# Mutating a nanobody against staphylococcal VraC

The target was protein VraC from Staphylococcus, or possibly one domain of it: MERYLKDGHEVREVIFNDKEVDIYNQLFGDELTNTVPPLMCAKLWPEFTLFQEFTENEILLKETEVTQIQPLSVNEYYLAHMYIVGCKKVRQYMKYIVKLEINKNKYKCISITQTFLECI

The starting binder was a nanobody (VHH): EVQLVESGGGVVQPGGSLRLSCAASGFTGNFDTMYWYRQAAGIERELIASISLGGNAYYVDSVKGRFTISRDNSENTMYLQMNSLRAEDTGLYYCAAMYWDLFGVLKKYWGQGTLVTVSS

Predicted complex (target, then binder):
Amino acid sequence: MERYLKDGHEVREVIFNDKEVDIYNQLFGDELTNTVPPLMCAKLWPEFTLFQEFTENEILLKETEVTQIQPLSVNEYYLAHMYIVGCKKVRQYMKYIVKLEINKNKYKCISITQTFLECI
Amino acid sequence: EVQLVESGGGVVQPGGSLRLSCAASGFTGNFDTMYWYRQAAGIERELIASISLGGNAYYVDSVKGRFTISRDNSENTMYLQMNSLRAEDTGLYYCAAMYWDLFGVLKKYWGQGTLVTVSS
């Protein structure tokens, strides 16, 4: 794949606009704000081509860890880094551990680590 | 039953234009990311463009500057404007979409494809 780095790493420029954040907040009954809810950043996975490699089958979310260092602003561009931290066969499943880091310039803003299971 | 139906394929001469449409039915919400894939004879299906719920577009290098992806969330429809078509753009064009509620199973839906032939 042309966009992948050798270490299972992909970088994309991302933006969360008003419509996306409003739809998310309405689903969870939250008040509208100018900041992006931290867990909403996990909606970025489908935008990564590296992530698409294991979406041919249904995948199940098992674990999530979120760290917010600085809030993300709506309508601002950020750099989102996807890393494949681990990939391991466990019985009839493939277990993927993936990490998302969202940065503004040199600042790390949000870090998300999620564990997915794919039935093989 | 969720269905994605592509339309707009056809025969066109080199340098010509086509506009593909992908209409969704059986789904009462908005997909997260929607995709156009292309499959030439004897080659695996390849991603060529994607667009997020918020309108963030991505293109592979071979179509960047020539193709424009867009979506109308109110109609659950996605489009691909293809300009300056070349013989190598010939293939079956598939619409795909992902939906994920951030908690359960991530699902990917596929259309059946629309044929684009670029020949003199």

The site on VraC had a helical centre, around Lys43, Pro46 and Gln52, with a strand on either flank. The nanobody's first binding loop, CDR1, lay on the centre, and CDR2 met the flank running from target Arg12 to Glu20. CDR3 covered a hydrophobic patch and paired its backbone with the strand carrying target Ile59 and Leu61.

All structures and outcomes described here came from a predictive model, and binding was never measured. Numbering is sequential along each chain and follows no antibody scheme. Mutations always refer to the nanobody.

## CDR2 and the base of CDR3

Round 1 combined p.Gly54Asn, p.Met98Ile and p.Lys108Asn. The backbone of Gly54 had hydrogen-bonded to target Asn17 and Glu20, Met98 had rested on target Pro46 and Thr55, and Lys108 had grazed that threonine. The variant scored far below the starting design. It could not be placed reliably on VraC, so no contacts were available to explain the loss.

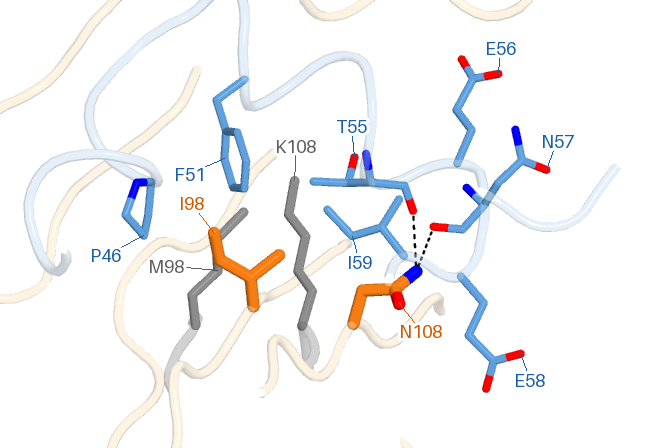
Mutations p.Met98Ile and p.Lys108Asn near target Pro46 and Thr55, with old side chains gray, new ones orange and target residues blue. Here and below, any dashes link polar atoms that lie close in one sampled model; only those that persist from model to model count as bonds in the text.

Round 2 made p.Gly54Asn alone, changing the glycine bonded to target Asn17 and Glu20. This too came out far behind in the prediction, with an uncertain binding position. Glycine permits backbone shapes and close approaches that other residues resist, so the loop may have been unable to accommodate asparagine among its starting neighbours.

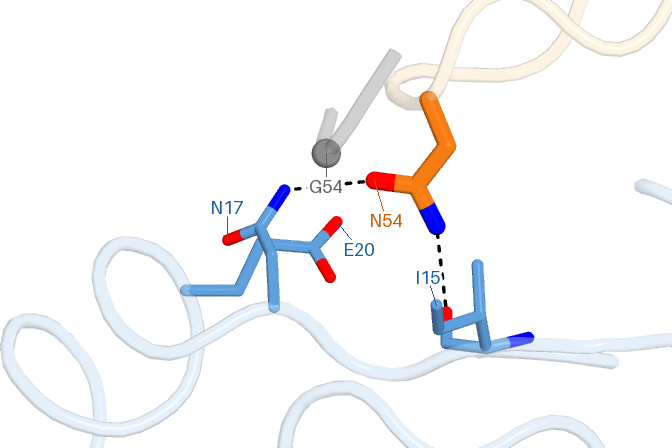
Mutation p.Gly54Asn beside target Ile15, Asn17 and Glu20.

## CDR1 and its neighbours

In round 3, p.Asn30Ser altered a CDR1 residue with no lasting contact to VraC. The result was a poorer predicted binder whose placement was unresolved. Contacts did not explain this, although an effect on loop shape was possible.

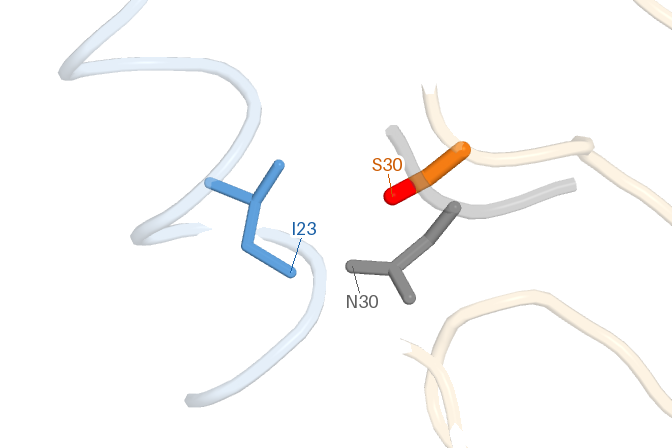
Mutation p.Asn30Ser with target Ile23.

Round 4 introduced p.Asp32Ser, p.Asn56Asp and p.Tyr58Ala. Asp32 had formed a salt bridge with target Lys43. In CDR2, Asn56 had hydrogen-bonded to the backbone of target Ile15, and Tyr58 had lain against target Arg12 and Thr49. The set was predicted to destabilize the complex greatly, and no dependable arrangement emerged. Losing the charge at 32, the amide at 56 or the ring at 58 could each have contributed.

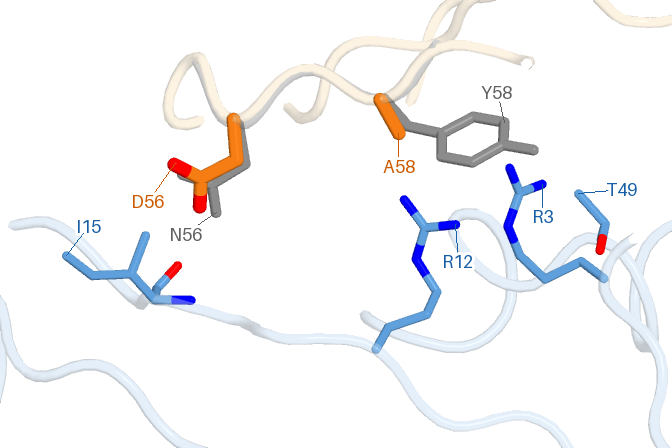
Mutations p.Tyr58Ala and p.Asn56Asp, overlaid on the earlier pose, near target Arg12, Ile15 and Thr49.

Round 5 joined p.Asp32Gly and p.Tyr35Gln with p.Val105Trp in CDR3. Asp32 had paired with target Lys43, and Val105 had touched target Glu58. Tyr35 had leaned on target Pro46 and Gln52 while hydrogen-bonding to the proline's backbone. The variant fell far behind in the prediction and had no well-defined position. A weakened hold on the helical centre was plausible, but so was crowding by the tryptophan.

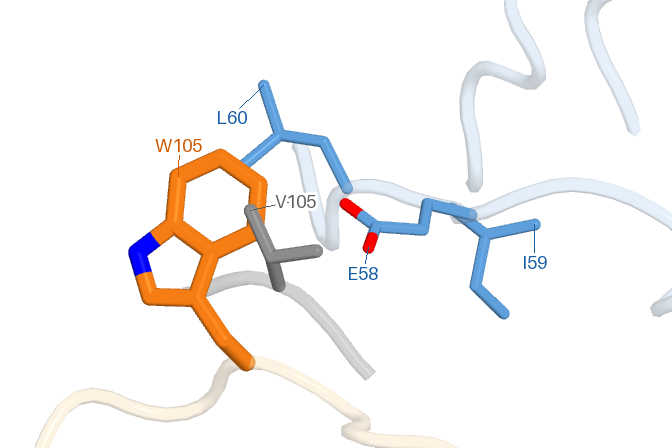
Mutation p.Val105Trp beside target Glu58, Ile59 and Leu60.

## The tip of CDR3

Round 6 combined p.Gly54Asn, at the contact with target Asn17 and Glu20, with p.Leu102Gly and p.Phe103Gly. Leu102 had nestled among target Tyr24, Leu39, Ala42 and Lys43, and Phe103 against target Phe28 and Leu39. These mutations were expected to reduce affinity sharply, and the model settled on no clear complex. The glycines removed hydrophobic surface and probably loosened the loop, but p.Gly54Asn alone had already produced a large loss.

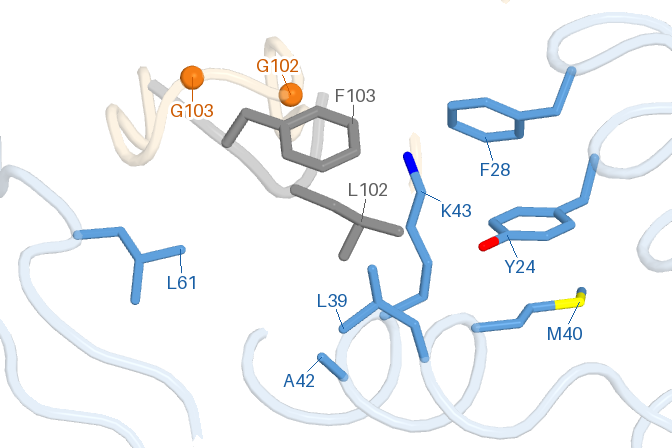
Mutations p.Leu102Gly and p.Phe103Gly, overlaid on the earlier pose, near target Tyr24, Phe28 and Leu39.

In round 7, p.Leu102Trp enlarged the residue in that patch, while p.Lys108Asn changed the one skimming target Thr55. The pair scored far below the starting design, still the best design so far. The indole may have been too bulky, though without a trustworthy placement neither mutation could be singled out.

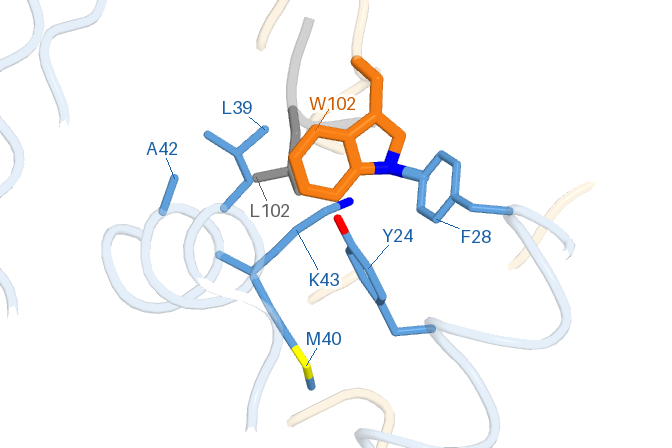
Mutation p.Leu102Trp among target Tyr24, Leu39, Ala42 and Lys43.

## Around the helical centre

Round 8 brought together p.Thr33Val, p.Ser52Gly and p.Gly54Asn. Thr33 had sat on target Pro46, Ser52 had brushed target Glu20 and Glu47, and Gly54 had bonded to target Asn17 and Glu20. The variant came out ahead in the prediction, and all three mutations were carried forward.

The nanobody shifted, and Val33 reached target Glu47 as well as Pro46. Asn54 lay against target Phe16 and Glu20 and hydrogen-bonded with target Asn17, using both its backbone and its side chain. Asn56 gained contact with target Val14, and Trp100 exchanged target Ala42 for Pro46 and Phe51. Leu106 left target Phe51, while Asp32 kept its salt bridge but lost its close packing. Since Asn54 had been costly alone, its neighbours evidently mattered; perhaps Gly52 supplied the room or flexibility it needed.

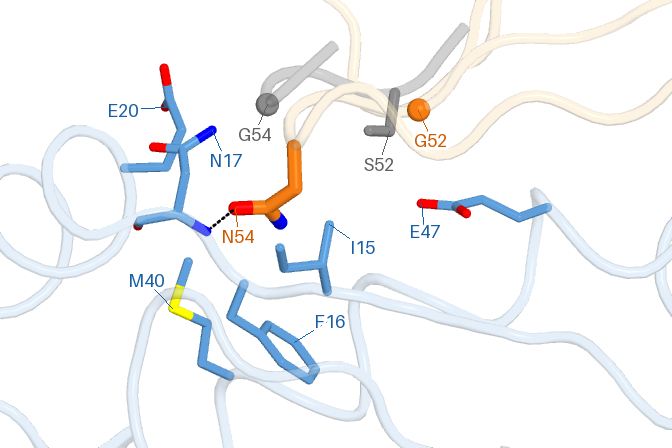
Mutations p.Gly54Asn and p.Ser52Gly near target Phe16, Asn17, Glu20 and Glu47.

Round 9 applied p.Gly52Arg and p.Met98Trp where glycine had just reached target Glu47 and methionine had met target Pro46. This was a much poorer predicted binder than the best design so far, with no credible docking arrangement. Either large side chain might have held the surfaces apart.

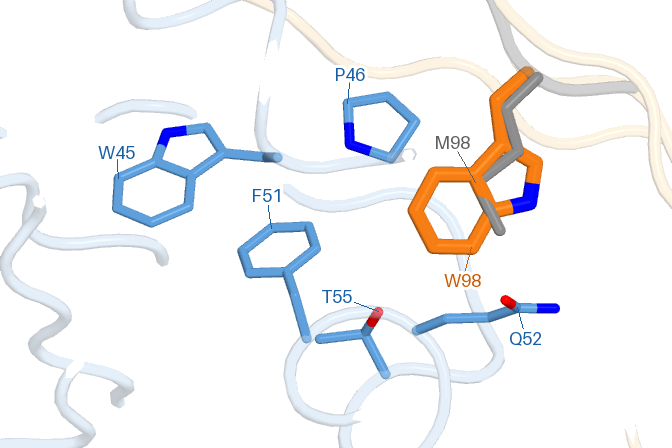
Mutation p.Met98Trp near target Pro46, Phe51, Gln52 and Thr55.

In round 10, p.Asp32Glu lengthened the partner of target Lys43, and p.Tyr58Asn replaced the ring on target Arg12 and Thr49. A large reduction in affinity was expected. Glu32 preserved the salt bridge, but Asn58 no longer reached target Thr49, and both Met98 and Trp100 came away from target Pro46. The missing ring was a likely cause, although it was not tested separately.

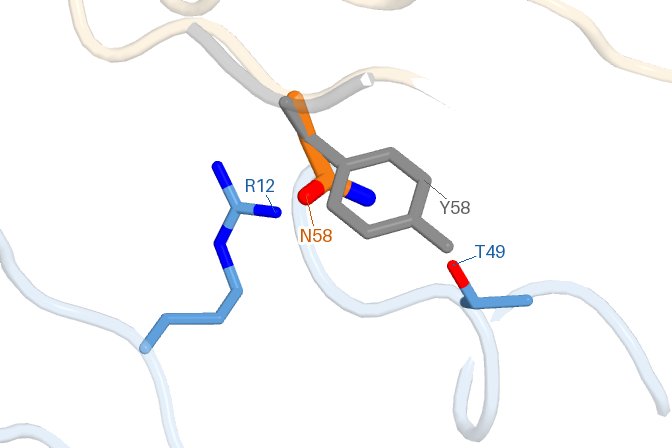
Mutation p.Tyr58Asn beside target Arg12 and Thr49.

Round 11 paired p.Met98Ser, at the contact with target Pro46, and p.Val105Ile, at the contact with target Glu58. The variant scored about level with the best design so far and was not kept. Ser98 only grazed the proline, which Leu106 now touched, and Ile105 preserved the valine's contact. The methionine therefore seemed dispensable.

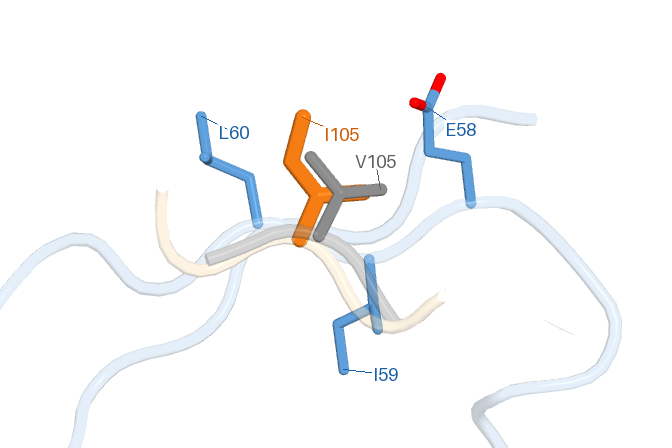
Mutation p.Val105Ile alongside target Glu58, Ile59 and Leu60.

Round 12 trimmed the same methionine on target Pro46 with p.Met98Ala alone. The mutation was predicted to stabilize the complex and joined the best design so far. Ala98 made no persistent contact with VraC, but Asp32 again fitted closely against target Lys43. A small nonpolar residue here may have let the surrounding loops seat better.

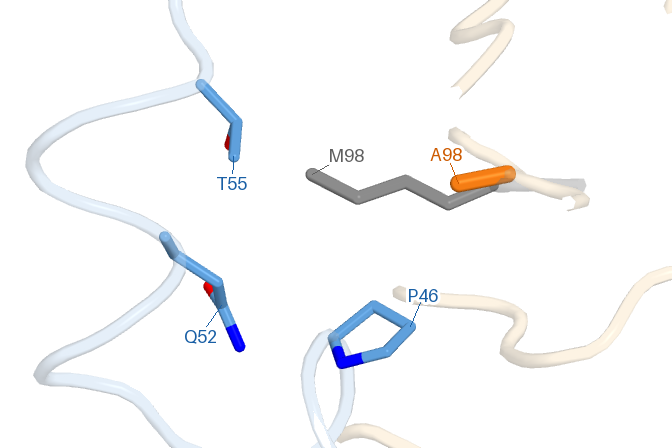
Mutation p.Met98Ala near target Pro46, Gln52 and Thr55.

## CDR3 along the target strand

Round 13 tested p.Leu106Ile. The leucine had contacted target Pro46, Thr55 and Ile59, sharing a main-chain hydrogen bond with the last. The variant came out far behind in the prediction. Ile106 touched target Pro46 and Phe51 but lost that bond, Gly104 lost its backbone bond to target Leu61, and Asp32 loosened against target Lys43. Isoleucine branches closer to the backbone than leucine, which probably disturbed the strand pairing.

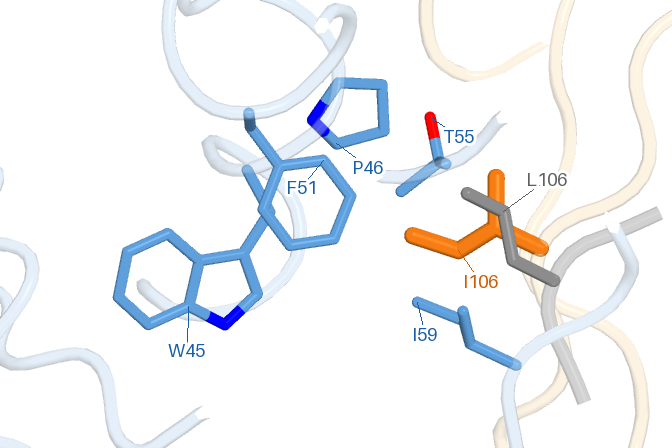
Mutation p.Leu106Ile among target Pro46, Phe51, Thr55 and Ile59.

Round 14 repeated p.Leu106Ile together with p.Trp100Leu, replacing a ring that had spanned target Trp45, Pro46, Phe51, Ile59 and Phe116. It scored below the best design so far. Leu100 reached only target Ala42, Ile106 met target Phe51 and Ile59 without the backbone bond, and Lys107 lost its salt bridge to target Glu58. The loss was milder than with p.Leu106Ile alone, which the contacts did not readily explain, so the tryptophan's own worth remained uncertain.

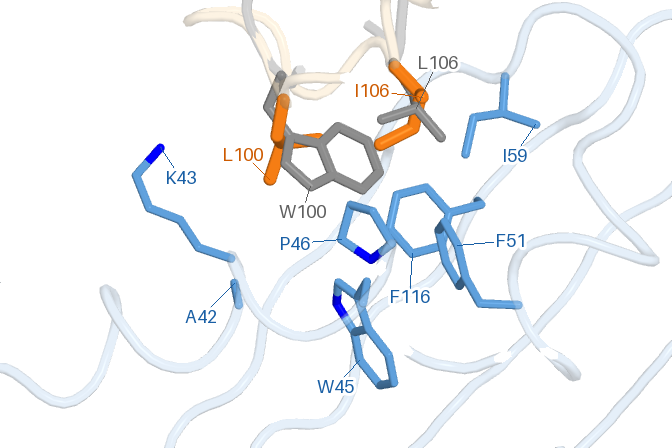
Mutations p.Trp100Leu and p.Leu106Ile near target Ala42, Trp45, Phe51, Ile59 and Phe116.

## The CDR2 flank and adjoining CDR1

Round 15 made p.Asn54Ser and p.Tyr58Glu. Asn54 had engaged target Phe16 and Asn17, and Tyr58 had covered target Arg12 and Thr49. The pair was expected to reduce affinity greatly. Ser54 kept both partners, though its own backbone no longer bonded to the asparagine, and Glu58 touched target Arg12 alone, forming no salt bridge. As in round 10, loss of the ring was a plausible but unisolated cause.

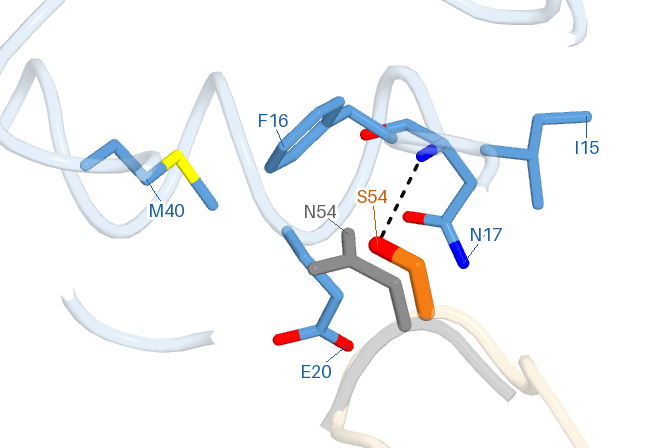
Mutation p.Asn54Ser beside target Phe16 and Asn17.

In round 16, p.Gly52Arg accompanied p.Asn56Phe. Gly52 had lightly touched target Glu47, while Asn56 had rested on target Val14 and bonded to the backbone of target Ile15. A far poorer predicted binder resulted, with its position in doubt. Phenylalanine could not supply that side-chain bond, and arginine, also present in round 9, may have crowded the interface.

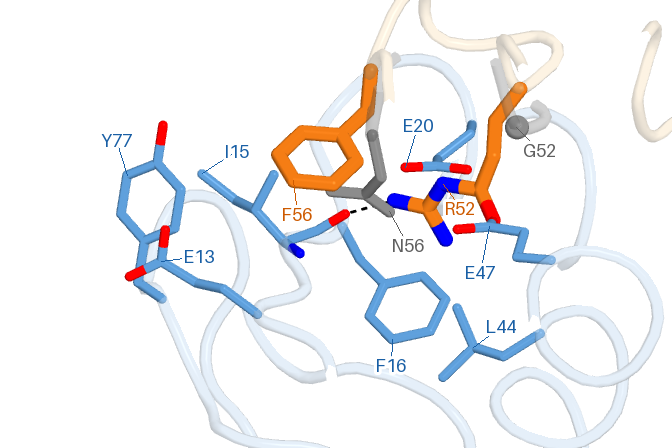
Mutations p.Asn56Phe and p.Gly52Arg near target Ile15, Glu20 and Glu47.

Round 17 combined p.Asn54Tyr, facing target Phe16 and Asn17, with p.Val105His, facing target Glu58. The prediction put it far behind. Tyr54 extended to target Glu20, Met40 and Leu44, and its side chain bonded to the backbone of Met40 in place of Asn17. His105 moved onto target Leu60. The broader contacts did not account for the loss, which could have come from either position.

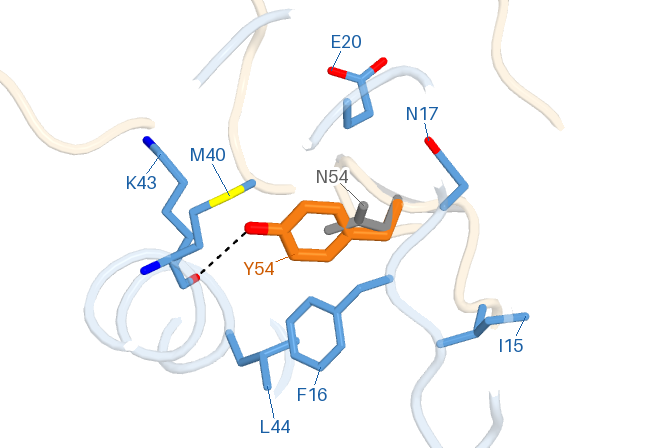
Mutation p.Asn54Tyr among target Phe16, Asn17, Met40 and Leu44.

Round 18 introduced p.Asn30Ser and p.Ala57Thr at positions lacking any consistent contact with VraC. Together they were expected to enhance affinity, and both were retained. Ser30 still made no regular contact, and Thr57 merely brushed target Arg12, suggesting an indirect effect on the loops. Because p.Asn30Ser had scored below the start in round 3, either the threonine or the altered background presumably made the difference.

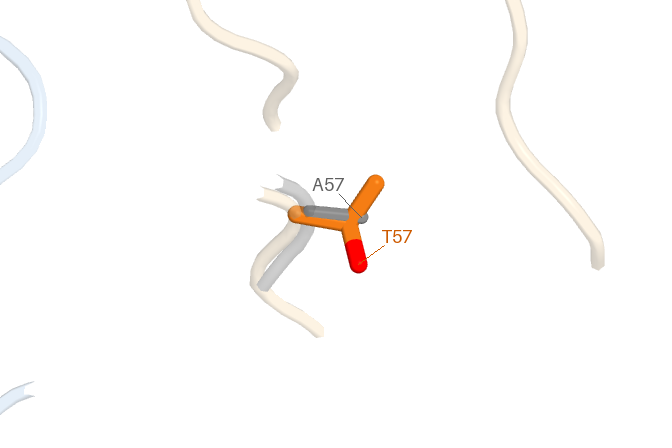
Mutation p.Ala57Thr, with no target residue near enough to be drawn.

In round 19, p.Val33Thr restored the starting residue where valine had lain on target Pro46 and Glu47. The reversion was predicted to destabilize the complex and was dropped. Thr33 kept both contacts, but Leu106 parted from target Pro46. Valine and threonine are similar in shape, so a methyl group probably suited the nonpolar proline ring better than a hydroxyl did.

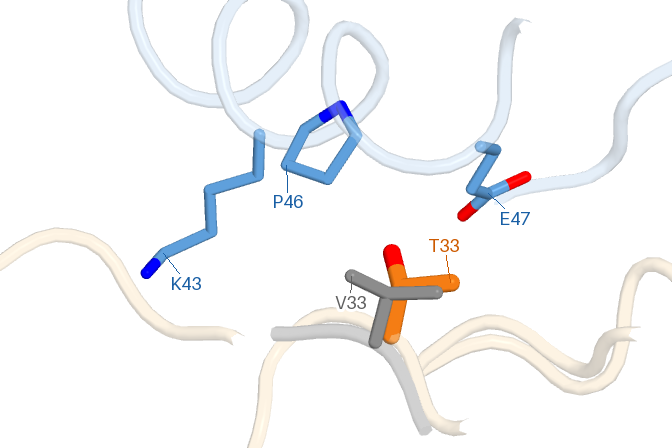
Mutation p.Val33Thr near target Lys43, Pro46 and Glu47.

## The whole interface

The best design overall came from round 18 and carried p.Asn30Ser, p.Thr33Val, p.Ser52Gly, p.Gly54Asn, p.Ala57Thr and p.Met98Ala. It scored far above the start, and its interface was predicted with confidence.

Its sequence was: EVQLVESGGGVVQPGGSLRLSCAASGFTGSFDVMYWYRQAAGIERELIASIGLNGNTYYVDSVKGRFTISRDNSENTMYLQMNSLRAEDTGLYYCAAAYWDLFGVLKKYWGQGTLVTVSS

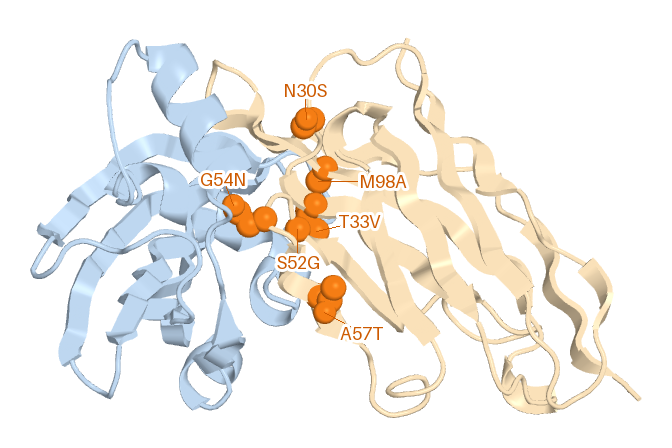
The final complex, with VraC pale blue, the nanobody pale orange and the side chains that differ from the start as orange spheres.

At the helical centre, the predictions favored nonpolar Val33 against target Pro46 and a small alanine at binder position 98, each supported by a single-mutation comparison. The preferred design also kept acidic Asp32 opposite target Lys43, with Tyr35 and framework Tyr37 hydrogen-bonding to the target's Pro46 backbone and Gln52, respectively.

On the CDR2 flank, they favored amides at 54 and 56, bonded to the backbone of target Asn17 and Ile15, and an aromatic Tyr58 across target Arg12 and Thr49. Asn54 was favored only in the company of Val33 and Gly52. Binder Leu53 and framework Asn73 engaged target Glu20.

In CDR3, the favored arrangement placed the large ring of Trp100 on the hydrophobic patch and basic Lys107 beside target Glu58, while Gly104 and Leu106 paired with the backbone of target Leu61 and Ile59. The predictions argued directly against isoleucine at 106. Less certainly, because those mutations came in groups, they discouraged bulky residues at 52, 98 and 105, removal of the ring at 58, and reshaping of the hydrophobic CDR3 tip.